Target, a cysteine methyltransferase from Actinomycetales: MDDVTVERVLRVVEAIPPGRVAAYGEVGQIVGVGPRLVGRILRTWGAGVPWWRVTNSYGDHPLLARALPHWEREGIVVKPNGRGCRMSGFGADLDQLRERARPGLSELDPS

Starting antibody Fv: VH: DVQLKQSGSSLVQPSQSLSVTCTVSGFSLAEYIFHWVRQSPGKGLEWLGVILVNGKTVYNAAFISRLSITKDNSKSQVFFKMNSLQARDTAIYYCARTDFSDDYVSPMGYWGQGTSVTVSS VL: DIQVTQTPSSLSASLGGKVTITCKTSQDIEDELAWYQHKPGKGPRLLIHYAKKLAPGIPSRFSGSGSGRDYSFSISNLEPEDIATYYCLQEYKSVTFGGGTKLEIK

Predicted complex (target, then binder):
Amino acid sequence: MDDVTVERVLRVVEAIPPGRVAAYGEVGQIVGVGPRLVGRILRTWGAGVPWWRVTNSYGDHPLLARALPHWEREGIVVKPNGRGCRMSGFGADLDQLRERARPGLSELDPS
Amino acid sequence: DVQLKQSGSSLVQPSQSLSVTCTVSGFSLAEYIFHWVRQSPGKGLEWLGVILVNGKTVYNAAFISRLSITKDNSKSQVFFKMNSLQARDTAIYYCARTDFSDDYVSPMGYWGQGTSVTVSS
Amino acid sequence: DIQVTQTPSSLSASLGGKVTITCKTSQDIEDELAWYQHKPGKGPRLLIHYAKKLAPGIPSRFSGSGSGRDYSFSISNLEPEDIATYYCLQEYKSVTFGGGTKLEIK
Repeated sequence: MDDVTVERVLRVVEAIPPGRVAAYGEVGQIVGVGPRLVGRILRTWGAGVPWWRVTNSYGDHPLLARALPHWEREGIVVKPNGRGCRMSGFGADLDQLRERARPGLSELDPS
Repeated sequence: DVQLKQSGSSLVQPSQSLSVTCTVSGFSLAEYIFHWVRQSPGKGLEWLGVILVNGKTVYNAAFISRLSITKDNSKSQVFFKMNSLQARDTAIYYCARTDFSDDYVSPMGYWGQGTSVTVSS
Repeated sequence: DIQVTQTPSSLSASLGGKVTITCKTSQDIEDELAWYQHKPGKGPRLLIHYAKKLAPGIPSRFSGSGSGRDYSFSISNLEPEDIATYYCLQEYKSVTFGGGTKLEIK
């Protein structure tokens, strides 16, 4: 796993707006990697980025108890089953996320 | 080992209260969500309520007036109390935990052994 | 409240056969539907969640399908151990079990 791929994932996650979430697969789609690699990168190197804004495609978060203080601060509401948030209400717009991430990803391009 | 151990079976008089304790081990109680479900002869499985990681509760509307779910993280215990029992409340009562892992989040994946409750007529 | 209608209430089928159980919900539940197996003397066992995703360790002869308000669950190549009552469960808004389906194998 090369350092540029790790950094691209982290910069996309940094671009997720406060109060919004993105699925592992959505982050991966922007970077060009699979959702499992995104998850591994966040577990290994994600402590410094808003990892609480990344969920599975159903809005469920595997570290919900640790994510919850961040969600409360950002206004992300836990859905009735208590496992995560409603993607229909809190999912980030993927096109907007691409645009927000563009400056940080451009810094990593060789020139 | 993940274990949910429930308090034992009970015989309850009509209009009395039921208390069931679910004692957990093998994990930190504070990090998980706990449901209560019962199985009765006439209705099958019925969801009763849930206590969330932050301590907030959601109850089945049919039971909300007589149901209380609480927990004590320091004792690793979840408490279920139901008031005003009648014969129709005769059932097996279960506590159940969600399953959280790196790539997997599921509803009720770990269940207690069940507590048989009989309301005498 | 979300109503869940599970049909049929009982089934009888032969070993090696296939059965299908349906659940209909009173509103769109965005695939927040699970299927459970329940045998006497044991706690329920999760088979499928998110309408279609097999739980860990569950064989592929169990399957789920559907979306919106209409969901189905099937068991292929029926085995004696499949004798049980099966329940669907919605978790979109609170939690509601279906009425259950008793499966017998003759």

The site comprised the target's helical residues Arg43, Leu64, Ala65, Leu68 and Glu72, together with loop residues Asn56, Tyr58, Asp60 to Pro62, Val78 to Arg83, and Arg86. Numbering runs sequentially along each chain. Antibody residues are marked heavy or light, and unmarked residues belong to the target.

All structures and outcomes came from computation, with nothing measured experimentally. Each variant was compared with the baseline, the best design up to that point.

## Variant 1

With threonine in place of heavy Ser106 and proline in place of light Tyr50, the predicted effect was strongly negative. No reliable complex emerged. Heavy Ser106 had only grazed Arg83, whereas light Tyr50, in CDR-L2, had hydrogen-bonded to Asn56 and Asp60 and rested against Tyr58. Proline cannot make those side-chain bonds, a plausible cost.

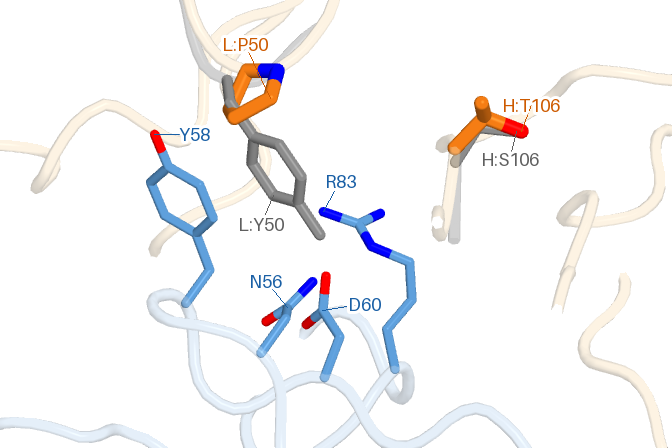
Proline at light 50 and threonine at heavy 106 near Asn56, Tyr58, Asp60 and Arg83, with old side chains gray, new ones orange and target residues blue. Dashes in these pictures mark polar contacts in a single prediction; the text counts only contacts that most of the models share.

## Variant 2

Lysine in place of light Glu30 and tyrosine in place of light Ser94 made the modelled interface deteriorate. The glutamate had brushed Arg86 and Ser88, and the serine Pro80. Such faint contacts did not explain why the binding position became uncertain.

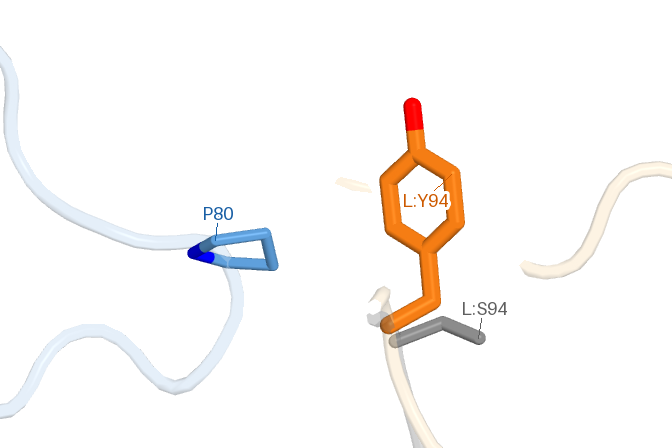
Tyrosine in place of light Ser94, beside Pro80.

## Variant 3

Serine in place of heavy Phe100 and aspartate in place of light Glu91 had a positive predicted effect. In CDR-H3, the serine stayed against Pro62 and added a hydrogen bond to its backbone. In CDR-L3, the shorter acid kept the Arg83 salt bridge and backbone hydrogen bond with Asn81, and now also packed against Asn81. Light Glu32 gained a salt bridge to Arg86, while heavy Asn54 eased off Leu68. Either edit may have helped, and both entered the baseline.

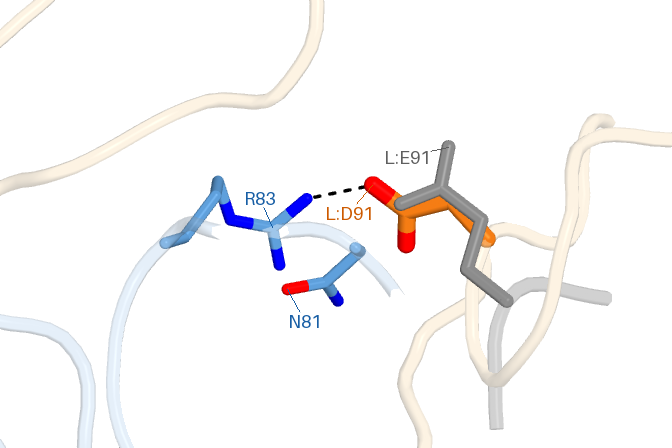
Aspartate in place of light Glu91, with Asn81 and Arg83.

## Variant 4

This variant carried tyrosine in place of heavy Asp102, lysine in place of heavy Val105, threonine in place of light Tyr50 and asparagine in place of light Tyr92. The modelled interface deteriorated sharply, leaving no dependable arrangement. The old residues had supplied an Arg43 salt bridge, packing on Asp60 and Arg83, bonds to Asn56 and Asp60, and contact with Arg86, respectively. Lysine near Arg83 may also have been repelled.

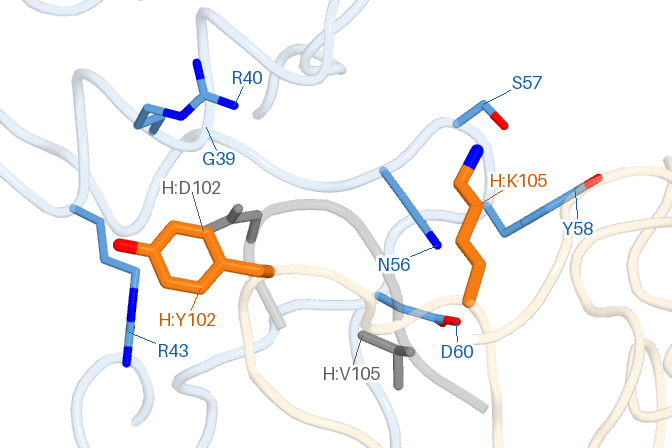
Tyrosine at heavy 102 and lysine at heavy 105, with Arg43, Asn56, Tyr58 and Asp60.

## Variant 5

For proline in place of heavy Ser100 and leucine in place of heavy Asp102, the predicted effect was about neutral. Proline still touched Pro62, without the hydrogen bond. Leucine exchanged the Arg43 salt bridge and a backbone bond with Tyr24 for packing against Tyr24, Arg36 and Gly39, which perhaps compensated. The baseline was unchanged.

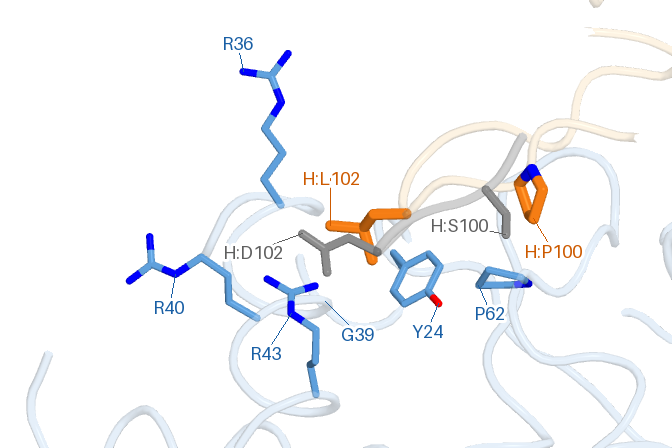
Leucine at heavy 102 and proline at heavy 100, with Tyr24, Arg36, Arg43 and Pro62.

## Variant 6

The edits were serine in place of heavy Asn54, aspartate in place of heavy Thr98, arginine in place of heavy Ser100 and methionine in place of heavy Asp102. Their predicted effect was strongly negative, and the antibody could not be placed with confidence. The first two positions had lightly touched Leu68 and Arg83; the others had bonded to Pro62 and Arg43. Arginine may have suited this already basic surface poorly.

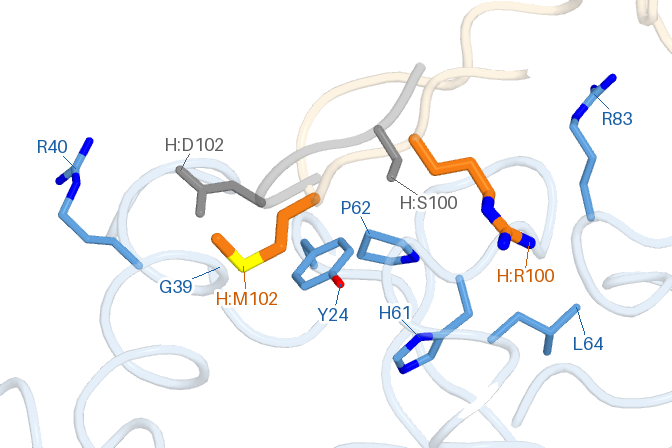
Methionine at heavy 102 and arginine at heavy 100, laid onto the earlier design's pose near Tyr24, Pro62 and Arg83.

## Variant 7

The modelled interface improved with valine in place of heavy Thr98 and glutamate in place of heavy Tyr104. Valine, shaped like threonine but nonpolar, turned a glancing contact with Arg83 into packing. Glutamate hydrogen-bonded to Asn56, where tyrosine had had no steady partner. Heavy residues 101 to 103 also gained contacts with Arg43, Arg40 and Pro35, suggesting a better seated CDR-H3. Both edits were kept.

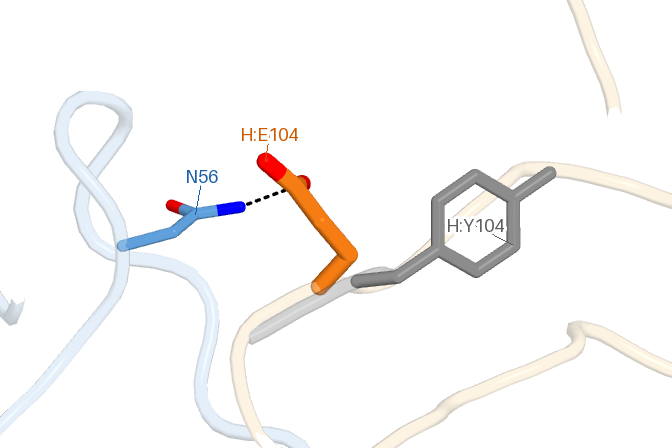
Glutamate in place of heavy Tyr104, beside Asn56.

## Variant 8

With serine in place of heavy Asp102, phenylalanine in place of heavy Asp103 and glutamine in place of light Glu32, the modelled interface deteriorated greatly. Serine lost the Arg43 salt bridge, while phenylalanine covered the same Tyr24, Pro35 and Arg36 as before. Glutamine, in CDR-L1, kept a hydrogen bond to Asn81 but gave up salt bridges to Lys79, Arg83 and Arg86. Removing so much negative charge probably outweighed relief from the repulsion between light Glu32 and Asp60.

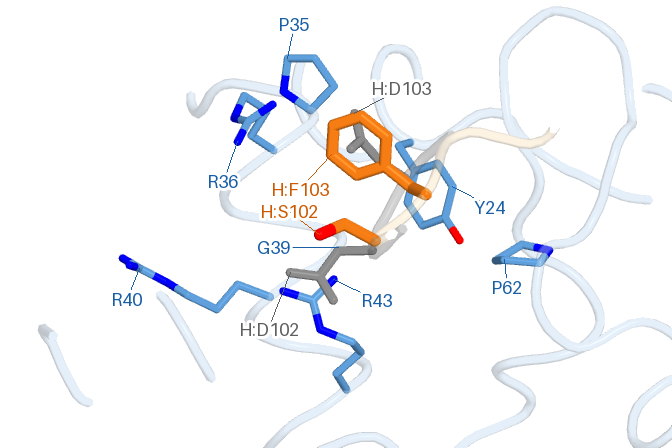
Phenylalanine at heavy 103 and serine at heavy 102, with Tyr24, Pro35, Arg36 and Arg43.

## Variant 9

Leucine in place of heavy Ile33, glutamate in place of heavy Asn54, aspartate in place of light Tyr50 and arginine in place of light Lys93 had a strongly negative predicted effect. The complex was too uncertain to read. Heavy Ile33 had lain against Gly82 and Arg83, while heavy Asn54 and light Lys93 had been marginal. Replacing light Tyr50 removed its ring and may have set an acid against Asp60.

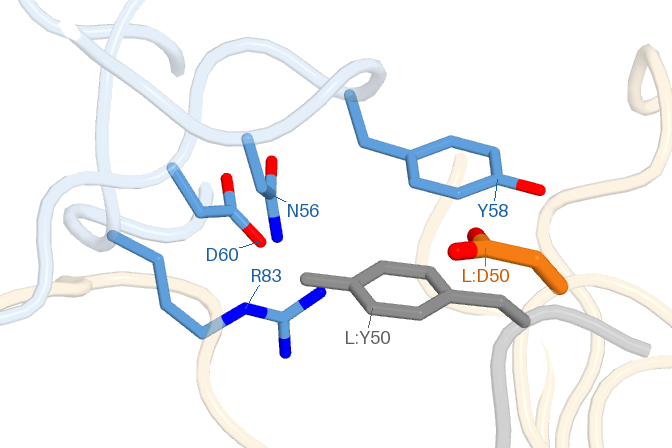
Aspartate at light 50, laid onto the earlier design's pose near Asn56, Tyr58 and Asp60.

## Variant 10

The predicted effect of valine in place of heavy Ile33 and glutamate in place of heavy Asp102 was negative. Valine reached Gly82 but no longer Arg83. Glutamate kept the Arg43 salt bridge and packed there instead of on Gly39 and Arg40. Heavy Leu52 and heavy Ser100 also lost packing, so the fit may have loosened more widely.

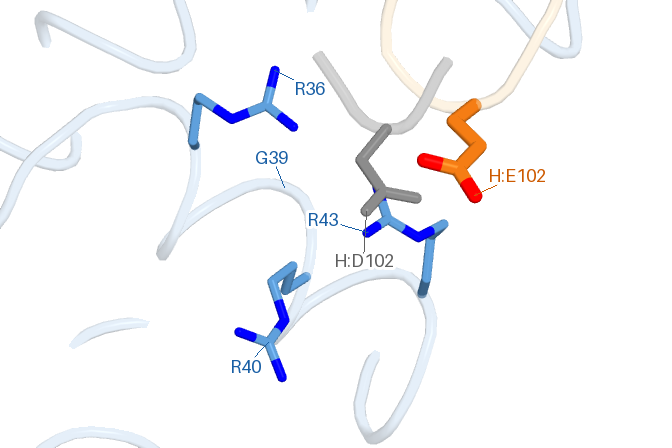
Glutamate in place of heavy Asp102, with Gly39, Arg40 and Arg43.

## Variant 11

Aspartate in place of heavy Glu31, isoleucine in place of heavy Val53, phenylalanine in place of heavy Ser100 and threonine in place of heavy Ser106 improved the modelled interface. Aspartate traded an Arg66 salt bridge for packing on Ala65. Isoleucine, in CDR-H2, kept the contacts with Leu64, Ala65 and Leu68, and threonine just reached Arg83. The restored phenylalanine spanned Pro62, Leu64 and Arg83, without serine's hydrogen bond. Fuller nonpolar coverage may have outweighed the lost polar bonds. All were carried forward.

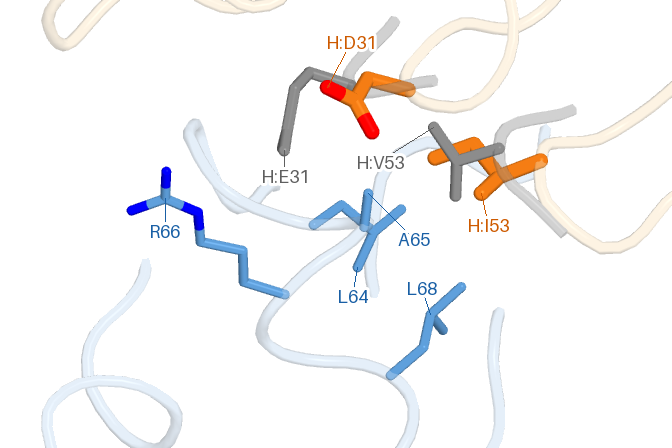
Isoleucine at heavy 53 and aspartate at heavy 31, with Leu64, Ala65, Arg66 and Leu68.

## Variant 12

With valine in place of heavy Ile33, glutamine in place of heavy Leu52 and lysine in place of light Glu30, the predicted effect was positive. Valine preserved the Gly82 contact, and lysine remained peripheral near Tyr58. Glutamine still met Gly82 and added hydrogen bonds to the Lys79 and Pro80 backbone, which leucine's side chain cannot form. These bonds and new packing by heavy Val58 and heavy Val105 plausibly offset weaker contact with Arg86. This became the baseline.

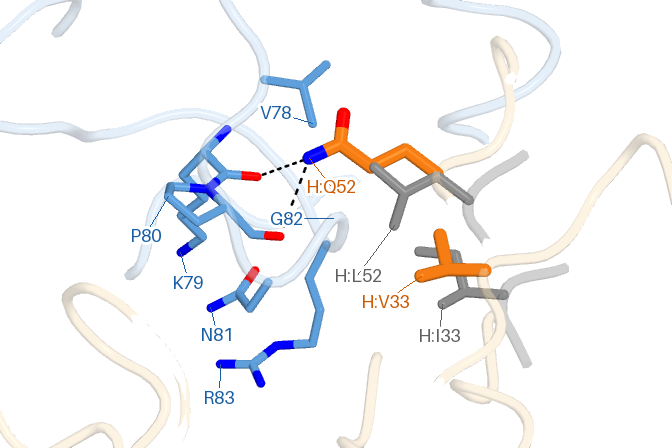
Glutamine at heavy 52 and valine at heavy 33, with Lys79, Pro80 and Gly82.

## Variant 13

Methionine in place of heavy Asn54, leucine in place of light Tyr50, serine in place of light Asp91 and tryptophan in place of light Lys93 made the modelled interface deteriorate severely. No credible docking remained. Heavy Asn54 had met Leu68, and light Lys93 had skimmed Arg86. Likelier costs were tyrosine's hydrogen bonds and aspartate's Arg83 salt bridge, which leucine and serine cannot reproduce.

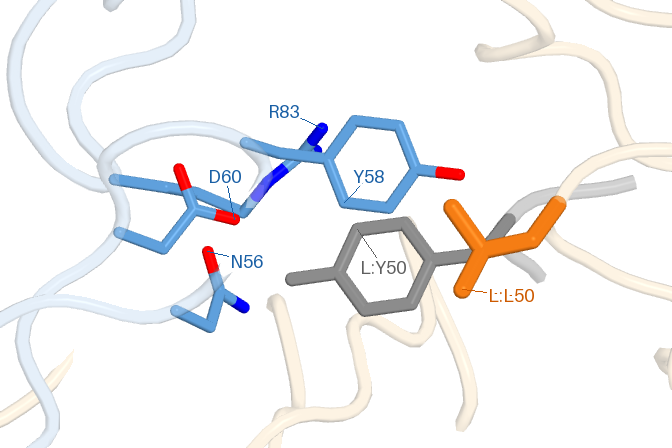
Leucine in place of light Tyr50, with Asn56, Tyr58 and Asp60.

## Variant 14

For tryptophan in place of heavy Ile53 and leucine in place of light Lys93, the predicted effect was strongly negative. Tryptophan kept the helix contacts and added Val78, while leucine engaged Arg86 through packing and a backbone bond. Heavy His35 gained contact with Asn81, but heavy Gln52 lost its Pro80 bond and Gly82 packing. The bulky ring may have displaced its neighbour, though the contacts hardly accounted for so large a decline.

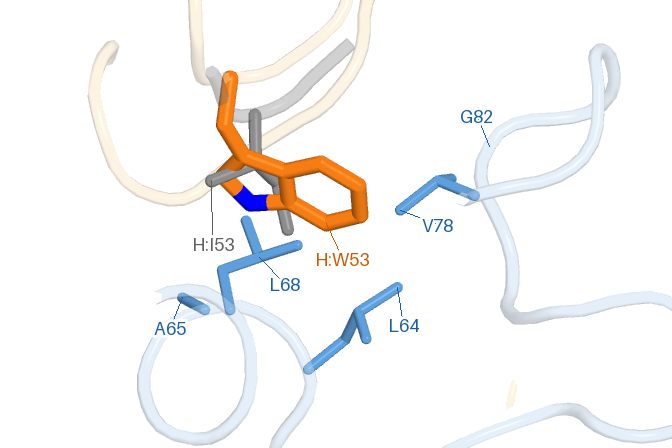
Tryptophan in place of heavy Ile53, with Leu64, Ala65, Leu68 and Val78.

## Variant 15

The modelled interface deteriorated with tryptophan in place of heavy Gln52 and aspartate in place of light Glu32. Tryptophan covered Val78, Pro80 and Gly82 and kept the Pro80 backbone bond, but lost the one to Lys79. Aspartate still paired with Arg83, yet seemed too short to reach Lys79 and Asn81 as glutamate had.

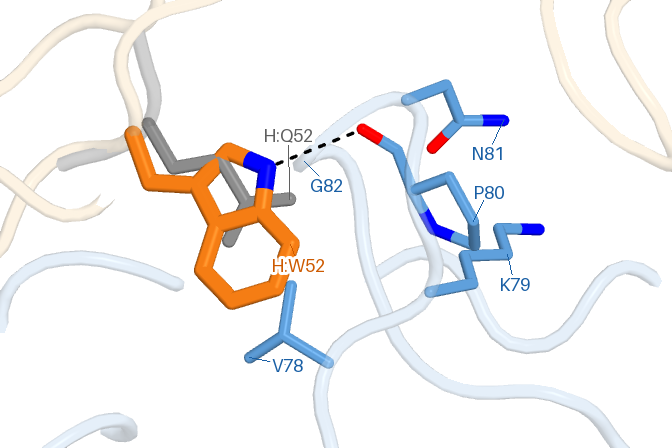
Tryptophan in place of heavy Gln52, with Val78, Lys79, Pro80 and Gly82.

## Variant 16

Glycine in place of heavy Asp102 and glutamate in place of light Tyr92 left the modelled interface essentially unchanged. Glycine gave up packing on Arg43, while glutamate kept the backbone bond with Arg86 and added a salt bridge to it. Loss and gain may have cancelled, and neither edit was kept.

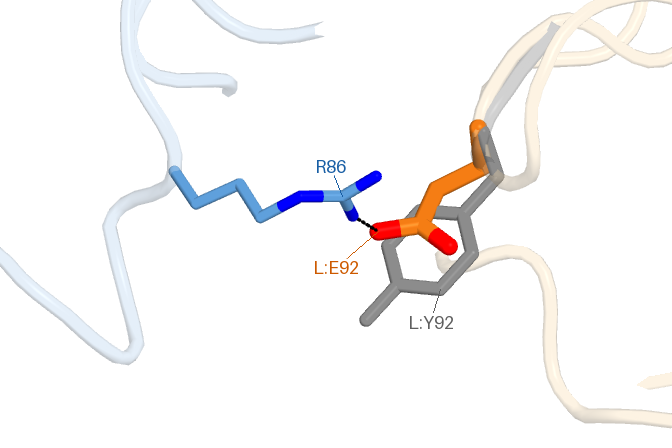
Glutamate in place of light Tyr92, beside Arg86.

## Variant 17

Phenylalanine in place of heavy Asp31, asparagine in place of heavy Phe100, threonine in place of heavy Ser101 and arginine in place of light Lys93 had a negative predicted effect. Heavy 31 still met Ala65, and threonine lost a faint touch on Pro62. Asparagine only grazed Pro62, abandoning Leu64 and Arg83, while the new arginine sat near the like-charged Arg86. Lost packing and repulsion probably both contributed.

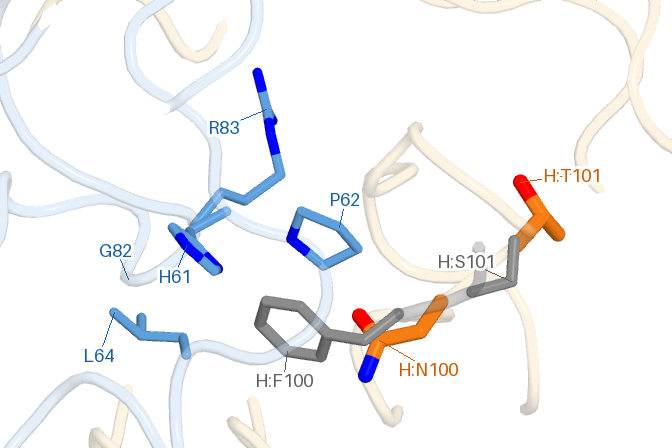
Asparagine at heavy 100 and threonine at heavy 101, with Pro62, Leu64 and Arg83.

## The resulting design

Variant 12 was the best overall, with a confidently modelled interface and a strongly positive predicted effect relative to the start.

Final sequence: VH: DVQLKQSGSSLVQPSQSLSVTCTVSGFSLADYVFHWVRQSPGKGLEWLGVIQINGKTVYNAAFISRLSITKDNSKSQVFFKMNSLQARDTAIYYCARVDFSDDEVTPMGYWGQGTSVTVSS VL: DIQVTQTPSSLSASLGGKVTITCKTSQDIKDELAWYQHKPGKGPRLLIHYAKKLAPGIPSRFSGSGSGRDYSFSISNLEPEDIATYYCLQDYKSVTFGGGTKLEIK

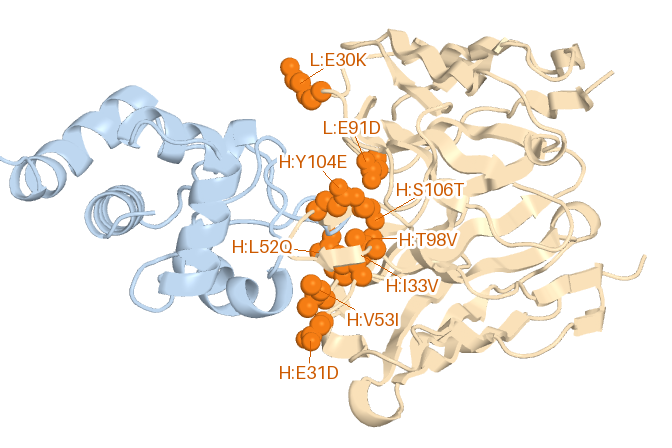
The final complex, with the target pale blue, the binder pale orange and side chains differing from the start as orange spheres.

## What the target wants

The predictions favored acids facing the basic loop: glutamate at light 32, reaching Lys79 and Arg83, and aspartate at light 91, pairing with Arg83. They also favored tyrosine at light 50, against Asn56, Tyr58 and Asp60. Every variant replacing it lost a reliable complex, although always alongside other edits.

On the heavy chain, the preferred design used glutamine at 52 to bond to the loop backbone, isoleucine at 53 against Leu64, Ala65 and Leu68, and valines at 98 and 105 against Arg83. Heavy 100 did well either with phenylalanine's broad packing or with serine's bond to Pro62. Heavy 102 appeared more tolerant.

The predictions argued against neutralizing or shortening light Glu32, placing positive charges against the target's arginines, and crowding heavy 52 or 53 with tryptophan. Because edits always came in groups, these single-position preferences remained inferences.